# Shaping a minibinder against a CheX-like protein

Our target is a chemotaxis phosphatase CheX-like domain-containing protein from Nocardioidaceae: MNVLTFFDTDAGAAEAPSVDDVQAVTEDVWLSLLGEQEVLVPRLVPPGTPFDALGVWSAVASISGGWQGVVTIELADSVARPVTAHMLDIPAGTDATDSDVADAVGELVNMIGGNIKSLMPGPSALSLPSVAAGRAVFASDLVEACRVDISWRGEPVRVCIHVPH

We start from this 83-residue minibinder: MSKEEEIRKKFEELEKFVEKERPSPEEIVEKAKEMGLEPKVQDGDEYREVDLEELKKYKNLFLLLEARPGGKPRIIIGNAFKQ

Predicted starting complex, target first:
Amino acid sequence: MNVLTFFDTDAGAAEAPSVDDVQAVTEDVWLSLLGEQEVLVPRLVPPGTPFDALGVWSAVASISGGWQGVVTIELADSVARPVTAHMLDIPAGTDATDSDVADAVGELVNMIGGNIKSLMPGPSALSLPSVAAGRAVFASDLVEACRVDISWRGEPVRVCIHVPH
Amino acid sequence: MSKEEEIRKKFEELEKFVEKERPSPEEIVEKAKEMGLEPKVQDGDEYREVDLEELKKYKNLFLLLEARPGGKPRIIIGNAFKQ
Repeated sequence: MNVLTFFDTDAGAAEAPSVDDVQAVTEDVWLSLLGEQEVLVPRLVPPGTPFDALGVWSAVASISGGWQGVVTIELADSVARPVTAHMLDIPAGTDATDSDVADAVGELVNMIGGNIKSLMPGPSALSLPSVAAGRAVFASDLVEACRVDISWRGEPVRVCIHVPH
Repeated sequence: MSKEEEIRKKFEELEKFVEKERPSPEEIVEKAKEMGLEPKVQDGDEYREVDLEELKKYKNLFLLLEARPGGKPRIIIGNAFKQ
């Protein structure tokens, strides 16, 4: 048995970007959208902890081709709405519509997904995003390969990578 | 219990069902309907009714659990990597 095989993978797991890579991609997206003063703070969250923010938005985009992976963002409504207001230049005191929020969350996962695609073997294509006011759930054929829990302005964001089993 | 809390509990129950029972796509649709969740399939920018014959061909399923204001909560069934 070769020592190198011990630390590289779980049995059956596909190659995936590192936690550090996914965190860096997410920070770059926040910087691009909101500016350099908008800081993302890592959160220490036990494995398997459900996303427990009241009111949740999720978006999913799949990468296919040279690499296969599913990119998911989940964020509290308390994150999604300020991000939406900024992206769409919505005046203070005006509520974004749910359609506006869905569009913004979809763009978040598009930008994160595009950067993940660039890190992984190619050529690959990124799917259109799927967005919902709720959680994302994955059947057993998809395994969580990476989870990044972060905070923006004290409110939770989670980015996950799932890969085929 | 508020309507939102009731929906959240349904979503949690479905998540546990999917994780623990490892159900077929058909079993997921049946469970969702029993719970009062409206199953849909994503078709580009639109959602359409579930076709069980098509759903049987799906691999690498994901579900988006959707609470809709003024409407029945839904599950949106997706096929990662579109085979």

The site centres on target residues 130 to 142. The binder's third strand runs alongside them, making backbone hydrogen bonds, while its first helix leans on the target's Val137 and a loop near its C-terminus reaches neighbouring strands.

Every structure and outcome I describe is computed, and none comes from an experiment. Each round makes one change to the best design so far, which I call the template.

## The terminal loop and the paired strand

We begin with tyrosine in place of Phe81, a binder loop residue resting against the target's Ser62, Gln68, Gly69, Val70, Leu142 and Pro164. My read of the prediction is a probable loss in affinity. Tyrosine hydrogen-bonds to the Gly69 backbone but leaves Leu142, so accommodating its hydroxyl may cost nonpolar contact.

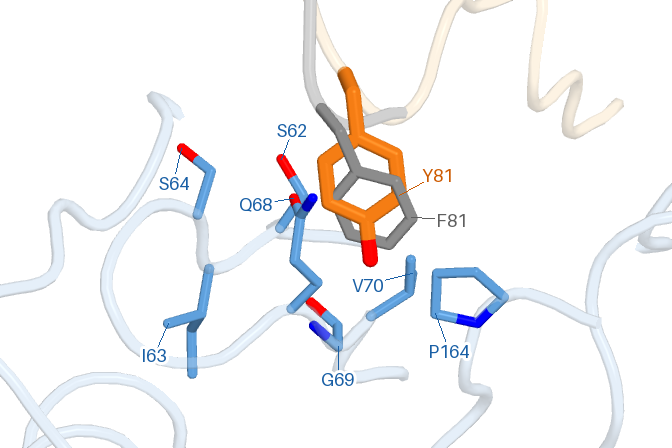
Tyrosine (orange) in place of Phe81 (gray), with target residues in blue, including Ser62, Gly69 and Val70. Throughout, dashed lines are the polar contacts of just the one model drawn; only those that persist from model to model count as bonds in the text.

Next comes alanine in place of Phe81, at the same patch. Swapped into the template, it is predicted to impair binding severely. Alanine only grazes the target's Ser62, presumably leaving bare the surface the ring covered.

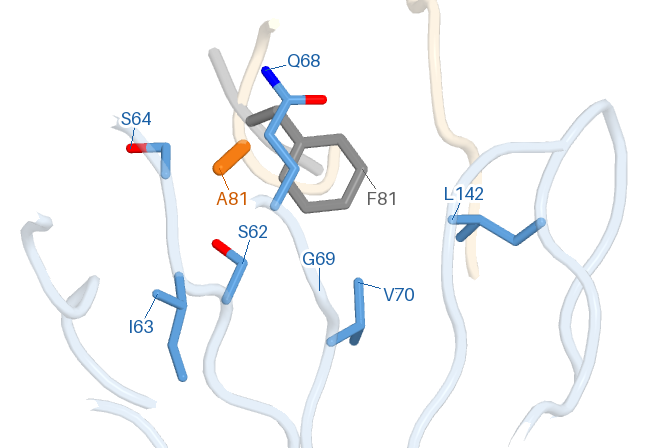
Alanine in place of Phe81, with target Ser62, Val70 and Leu142.

What about arginine in place of that same Phe81? The target is expected to find this a much looser partner. Only the contact with its Gln68 survives, suggesting that a long, charged chain cannot stand in for a flat, nonpolar ring.

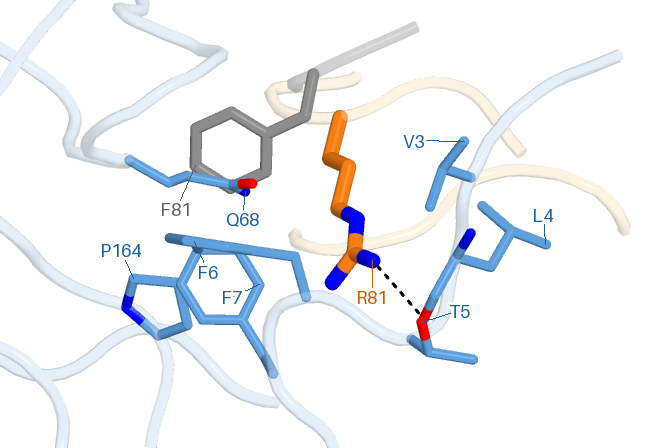
Arginine in place of Phe81, with target Gln68, Pro164 and Val3 through Phe7.

On the binder's strand, we try isoleucine in place of Leu64, which touches the target's Ser130, Val131, Ala132 and Ala136. I read the prediction as a likely drop in affinity. Isoleucine reaches target Val60 but gives up Val131 and Ala136, perhaps because it branches closer to the backbone.

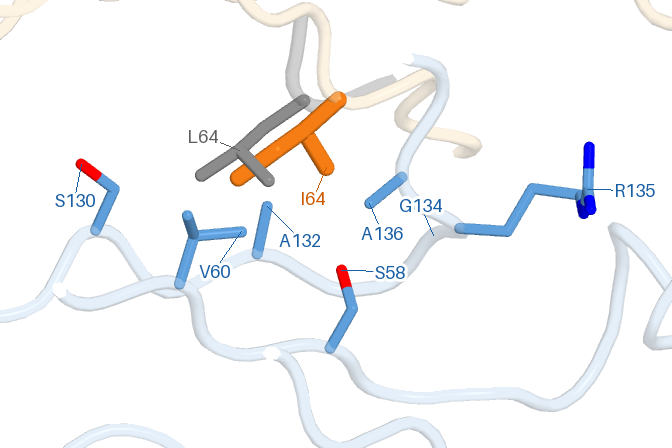
Isoleucine in place of Leu64, with target Val60, Ser130 and Ala132.

Next door is isoleucine in place of Leu65. This leucine lies against the target's Arg135 and Val137 and makes backbone hydrogen bonds with Gly134 and Arg135. In the template, the change sharply impairs modelled binding. The side-chain contacts and the Gly134 bond disappear, although binder Phe11 now meets Arg135 and Val137. Early branching may fit poorly here.

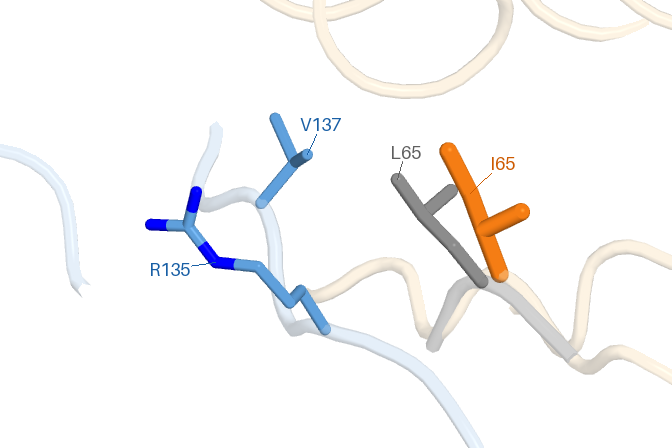
Isoleucine in place of Leu65, with target Arg135 and Val137.

Back at the target patch around Val70 and Leu142, we put asparagine in place of Phe81. The target gets a far looser partner, according to the prediction. Only a hydrogen bond to its Gln68 remains, apparently poor compensation for the ring's broad contact.

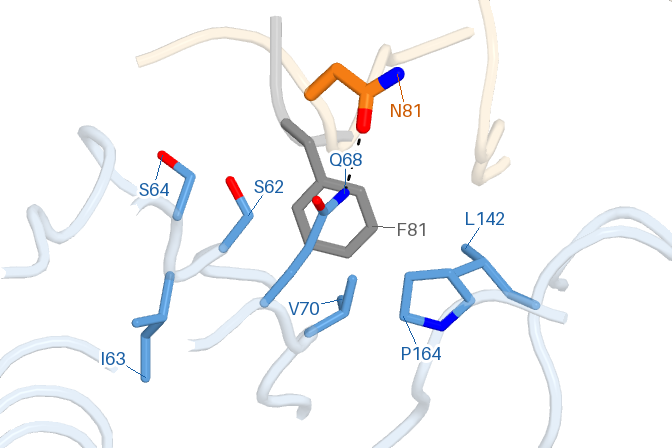
Asparagine in place of Phe81, with target Gln68, Val70 and Leu142.

## The first helix and the flanking loops

Still on the starting design, we try tryptophan in place of Arg8, a helix residue that just brushes the target's Leu54. My read is probably no real difference in computed affinity. Tryptophan settles against target Val56, Gly134 and Arg135, so added contact need not bring added benefit.

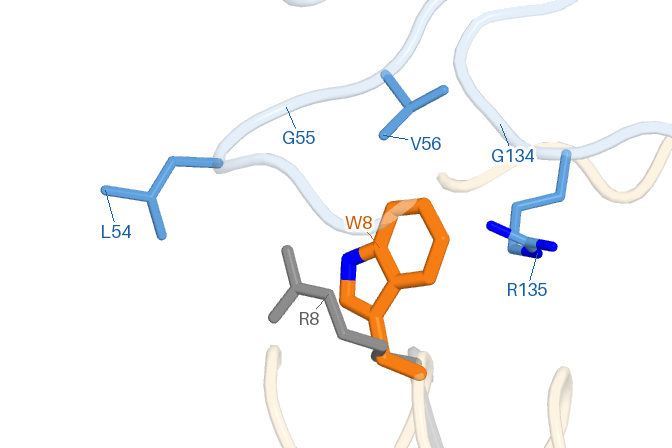
Tryptophan in place of Arg8, with target Val56, Gly134 and Arg135.

Now take methionine in place of Arg22, a loop residue touching the target's Ser140. Swapped in, it leaves predicted binding about where it was. Methionine touches Ser140 too, suggesting that the charge matters little here.

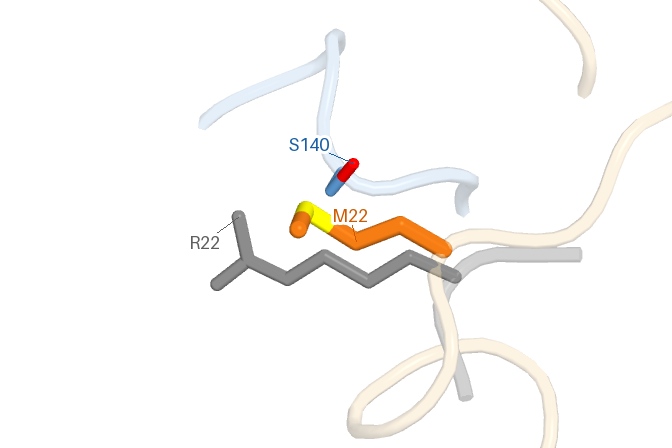
Methionine in place of Arg22, with target Ser140.

Just before the strand, we put leucine in place of Asn60, which meets the target's Leu142. With this built in, the target is expected to find a looser partner. Leucine keeps that contact and adds target Asp141 and Pro164, but a greasy group may be an unfavorable neighbour for the aspartate's charge.

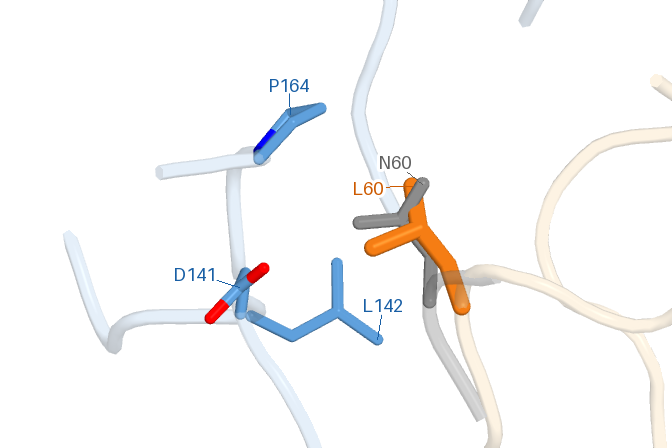
Leucine in place of Asn60, with target Asp141, Leu142 and Pro164.

## The middle of the strand and the helix beside it

This round brings methionine in place of Leu65, whose side chain meets the target's Arg135 and Val137. I read predicted affinity as essentially unchanged. Methionine retains the Val137 contact and the Arg135 backbone bond, though not the bond to target Gly134. Its flexible chain may adapt to leucine's space.

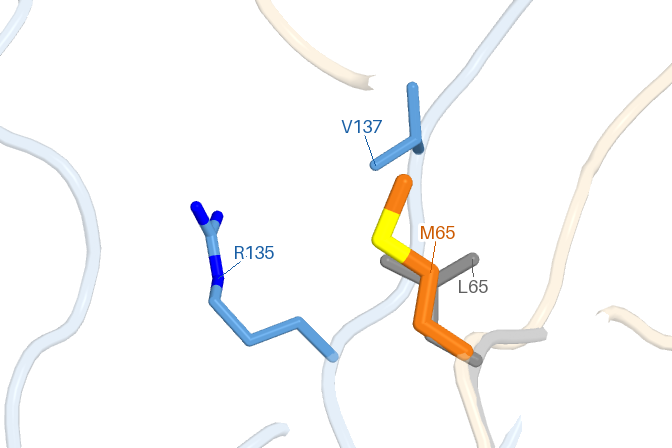
Methionine in place of Leu65, with target Arg135 and Val137.

On the helix, we try methionine in place of Arg8, with its glancing touch on the target's Leu54. This change impairs modelled binding. Methionine finds no lasting contact with the target, but arginine had so little that the contacts don't explain the loss.

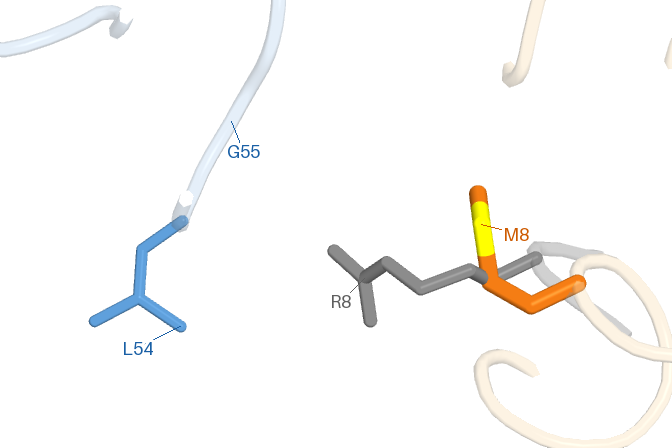
Methionine in place of Arg8, with target Leu54 and Gly55.

Consider glutamine in place of Leu64, which sits against target Ser130 through Ala132 and Ala136. The target is predicted to find this much the same partner. Glutamine hydrogen-bonds to target Ser58 and Ser130, reaches Val60 and, unlike isoleucine, keeps Ala136. Binder Glu66 also engages target Ala133. The new bonds may only repay the cost of taking an amide out of water.

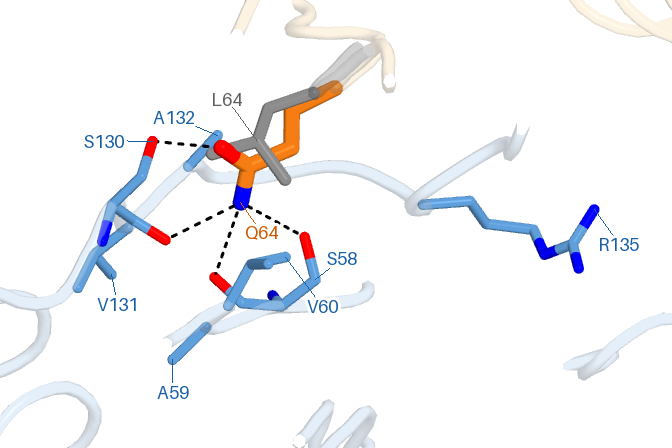
Glutamine in place of Leu64, with target Ser58, Val60 and Ser130.

Then comes phenylalanine in place of Leu65, again beside the target's Arg135 and Val137. My read is a large predicted loss in affinity. The backbone bonds and Val137 contact persist, and binder Phe81 gains a backbone bond to target Ser62. Side-chain contact with Arg135 goes, but it did with methionine too, so I suspect the rigid ring is an awkward fit.

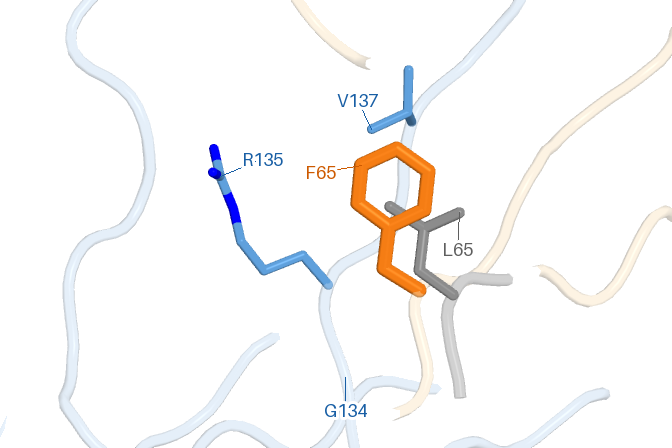
Phenylalanine in place of Leu65, with target Gly134, Arg135 and Val137.

## Along the strand from end to end

We turn to histidine in place of Asn60, the neighbour of target Leu142. Swapped into the template, it boosts predicted binding, and we carry it forward. Histidine keeps Leu142 and hydrogen-bonds to target Asp141, which leucine's side chain cannot do. Elsewhere, binder Arg22 and Lys59 bond to target Ser140 and binder Val18 meets target Ala139, while binder Gln42 eases off target Ser130. Polarity beside the aspartate may help, as may these wider shifts.

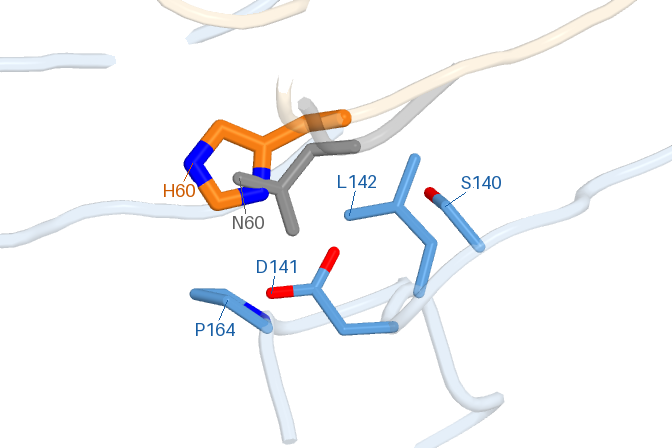
Histidine in place of Asn60, with target Ser140, Asp141 and Leu142.

At the strand's other end, we put aspartate in place of Glu66, which touches the target's Ala132. The target is expected to find this a tighter partner, so Asp66 joins His60 in the template. Aspartate keeps Ala132 and bonds to the backbone of target Ala133, plausibly helped by its shorter, less mobile chain. Binder Leu65 and Arg68 gain bonds to target Gly134 and Val131, respectively, while the previous round's new links to Ala139 and Ser140 lapse.

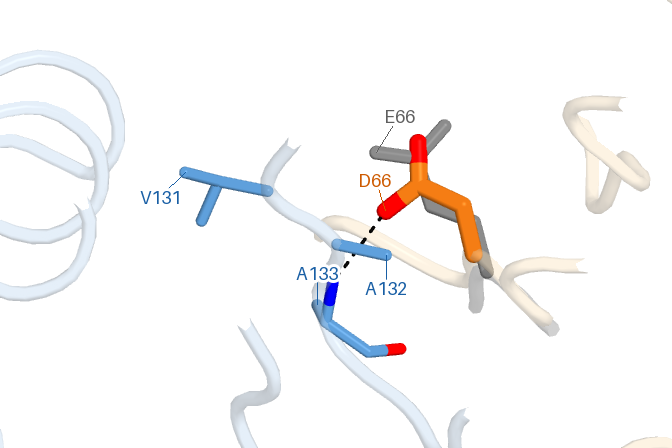
Aspartate in place of Glu66, with target Val131, Ala132 and Ala133.

Now we try valine in place of Phe62, which lies against the target's Val60 and Phe138. I read this prediction as a probable loss in affinity. Valine touches the same residues, but presumably covers their nonpolar surface less fully.

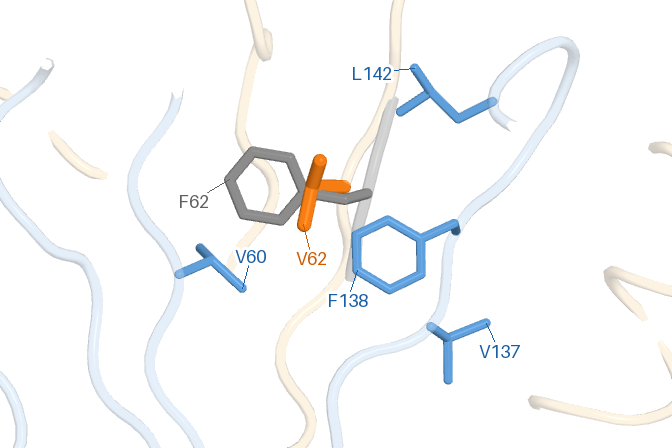
Valine in place of Phe62, with target Val60 and Phe138.

Beyond the strand comes lysine in place of Pro69, a loop residue resting on the target's Asp98. The change does not appreciably alter computed binding. Lysine keeps that contact and bonds to Asp98 through its backbone, while binder Arg68 meets target Trp57 and binder Leu61 slips off target Ala139. No salt bridge appears, which may be why the charge adds little.

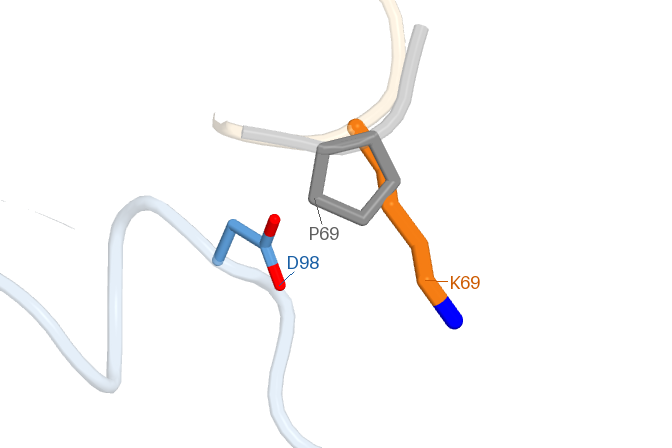
Lysine in place of Pro69, with target Asp98.

Take valine in place of Leu63, whose backbone pairs with the target's Val137. With this built in, the target is predicted to find an essentially unchanged partner. The pairing holds, although binder Leu61 loses its packing against target Ala139, and binder Arg68 its bond to target Val131. This position seems to contribute mainly through its backbone.

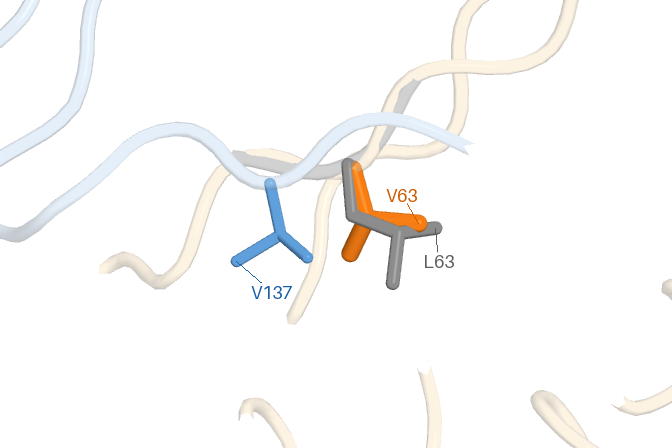
Valine in place of Leu63, with target Val137.

## The whole interface

The best design carries histidine in place of Asn60 and aspartate in place of Glu66: MSKEEEIRKKFEELEKFVEKERPSPEEIVEKAKEMGLEPKVQDGDEYREVDLEELKKYKHLFLLLDARPGGKPRIIIGNAFKQ

It is predicted to bind far better than the starting design, and its interface is modelled with confidence.

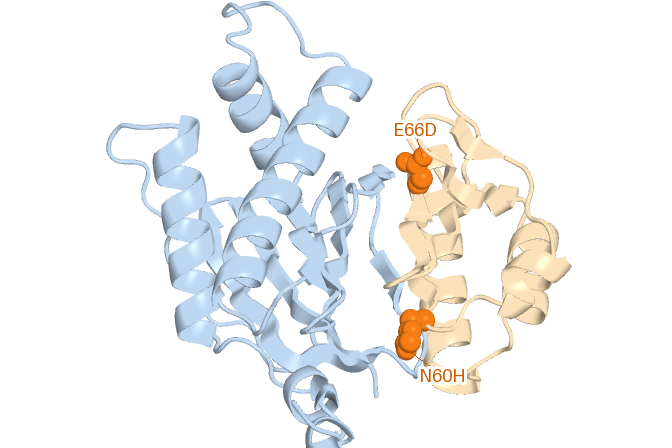
The final complex, with the target pale blue, the binder pale orange, and the binder's His60 and Asp66 side chains as orange spheres.

So what does this target want? The predictions favor a binder whose residues 61 to 67 pair with the target's backbone from Ala133 to Ala139, supported by well-fitted nonpolar side chains. They favor phenylalanine at binder positions 62 and 81. At 81, small or charged replacements cost heavily, and even tyrosine falls short. Position 64 accepts leucine or glutamine and position 65 leucine or methionine, with isoleucine disfavored at both and phenylalanine at 65.

At the strand's ends, the predictions favor particular polar side chains: histidine at binder position 60, where leucine is one to avoid, and a short aspartate at 66 that reaches the target's backbone. Binder positions 22, 63 and 69 tolerate the changes tried, and extra bulk at 8 brings no predicted gain.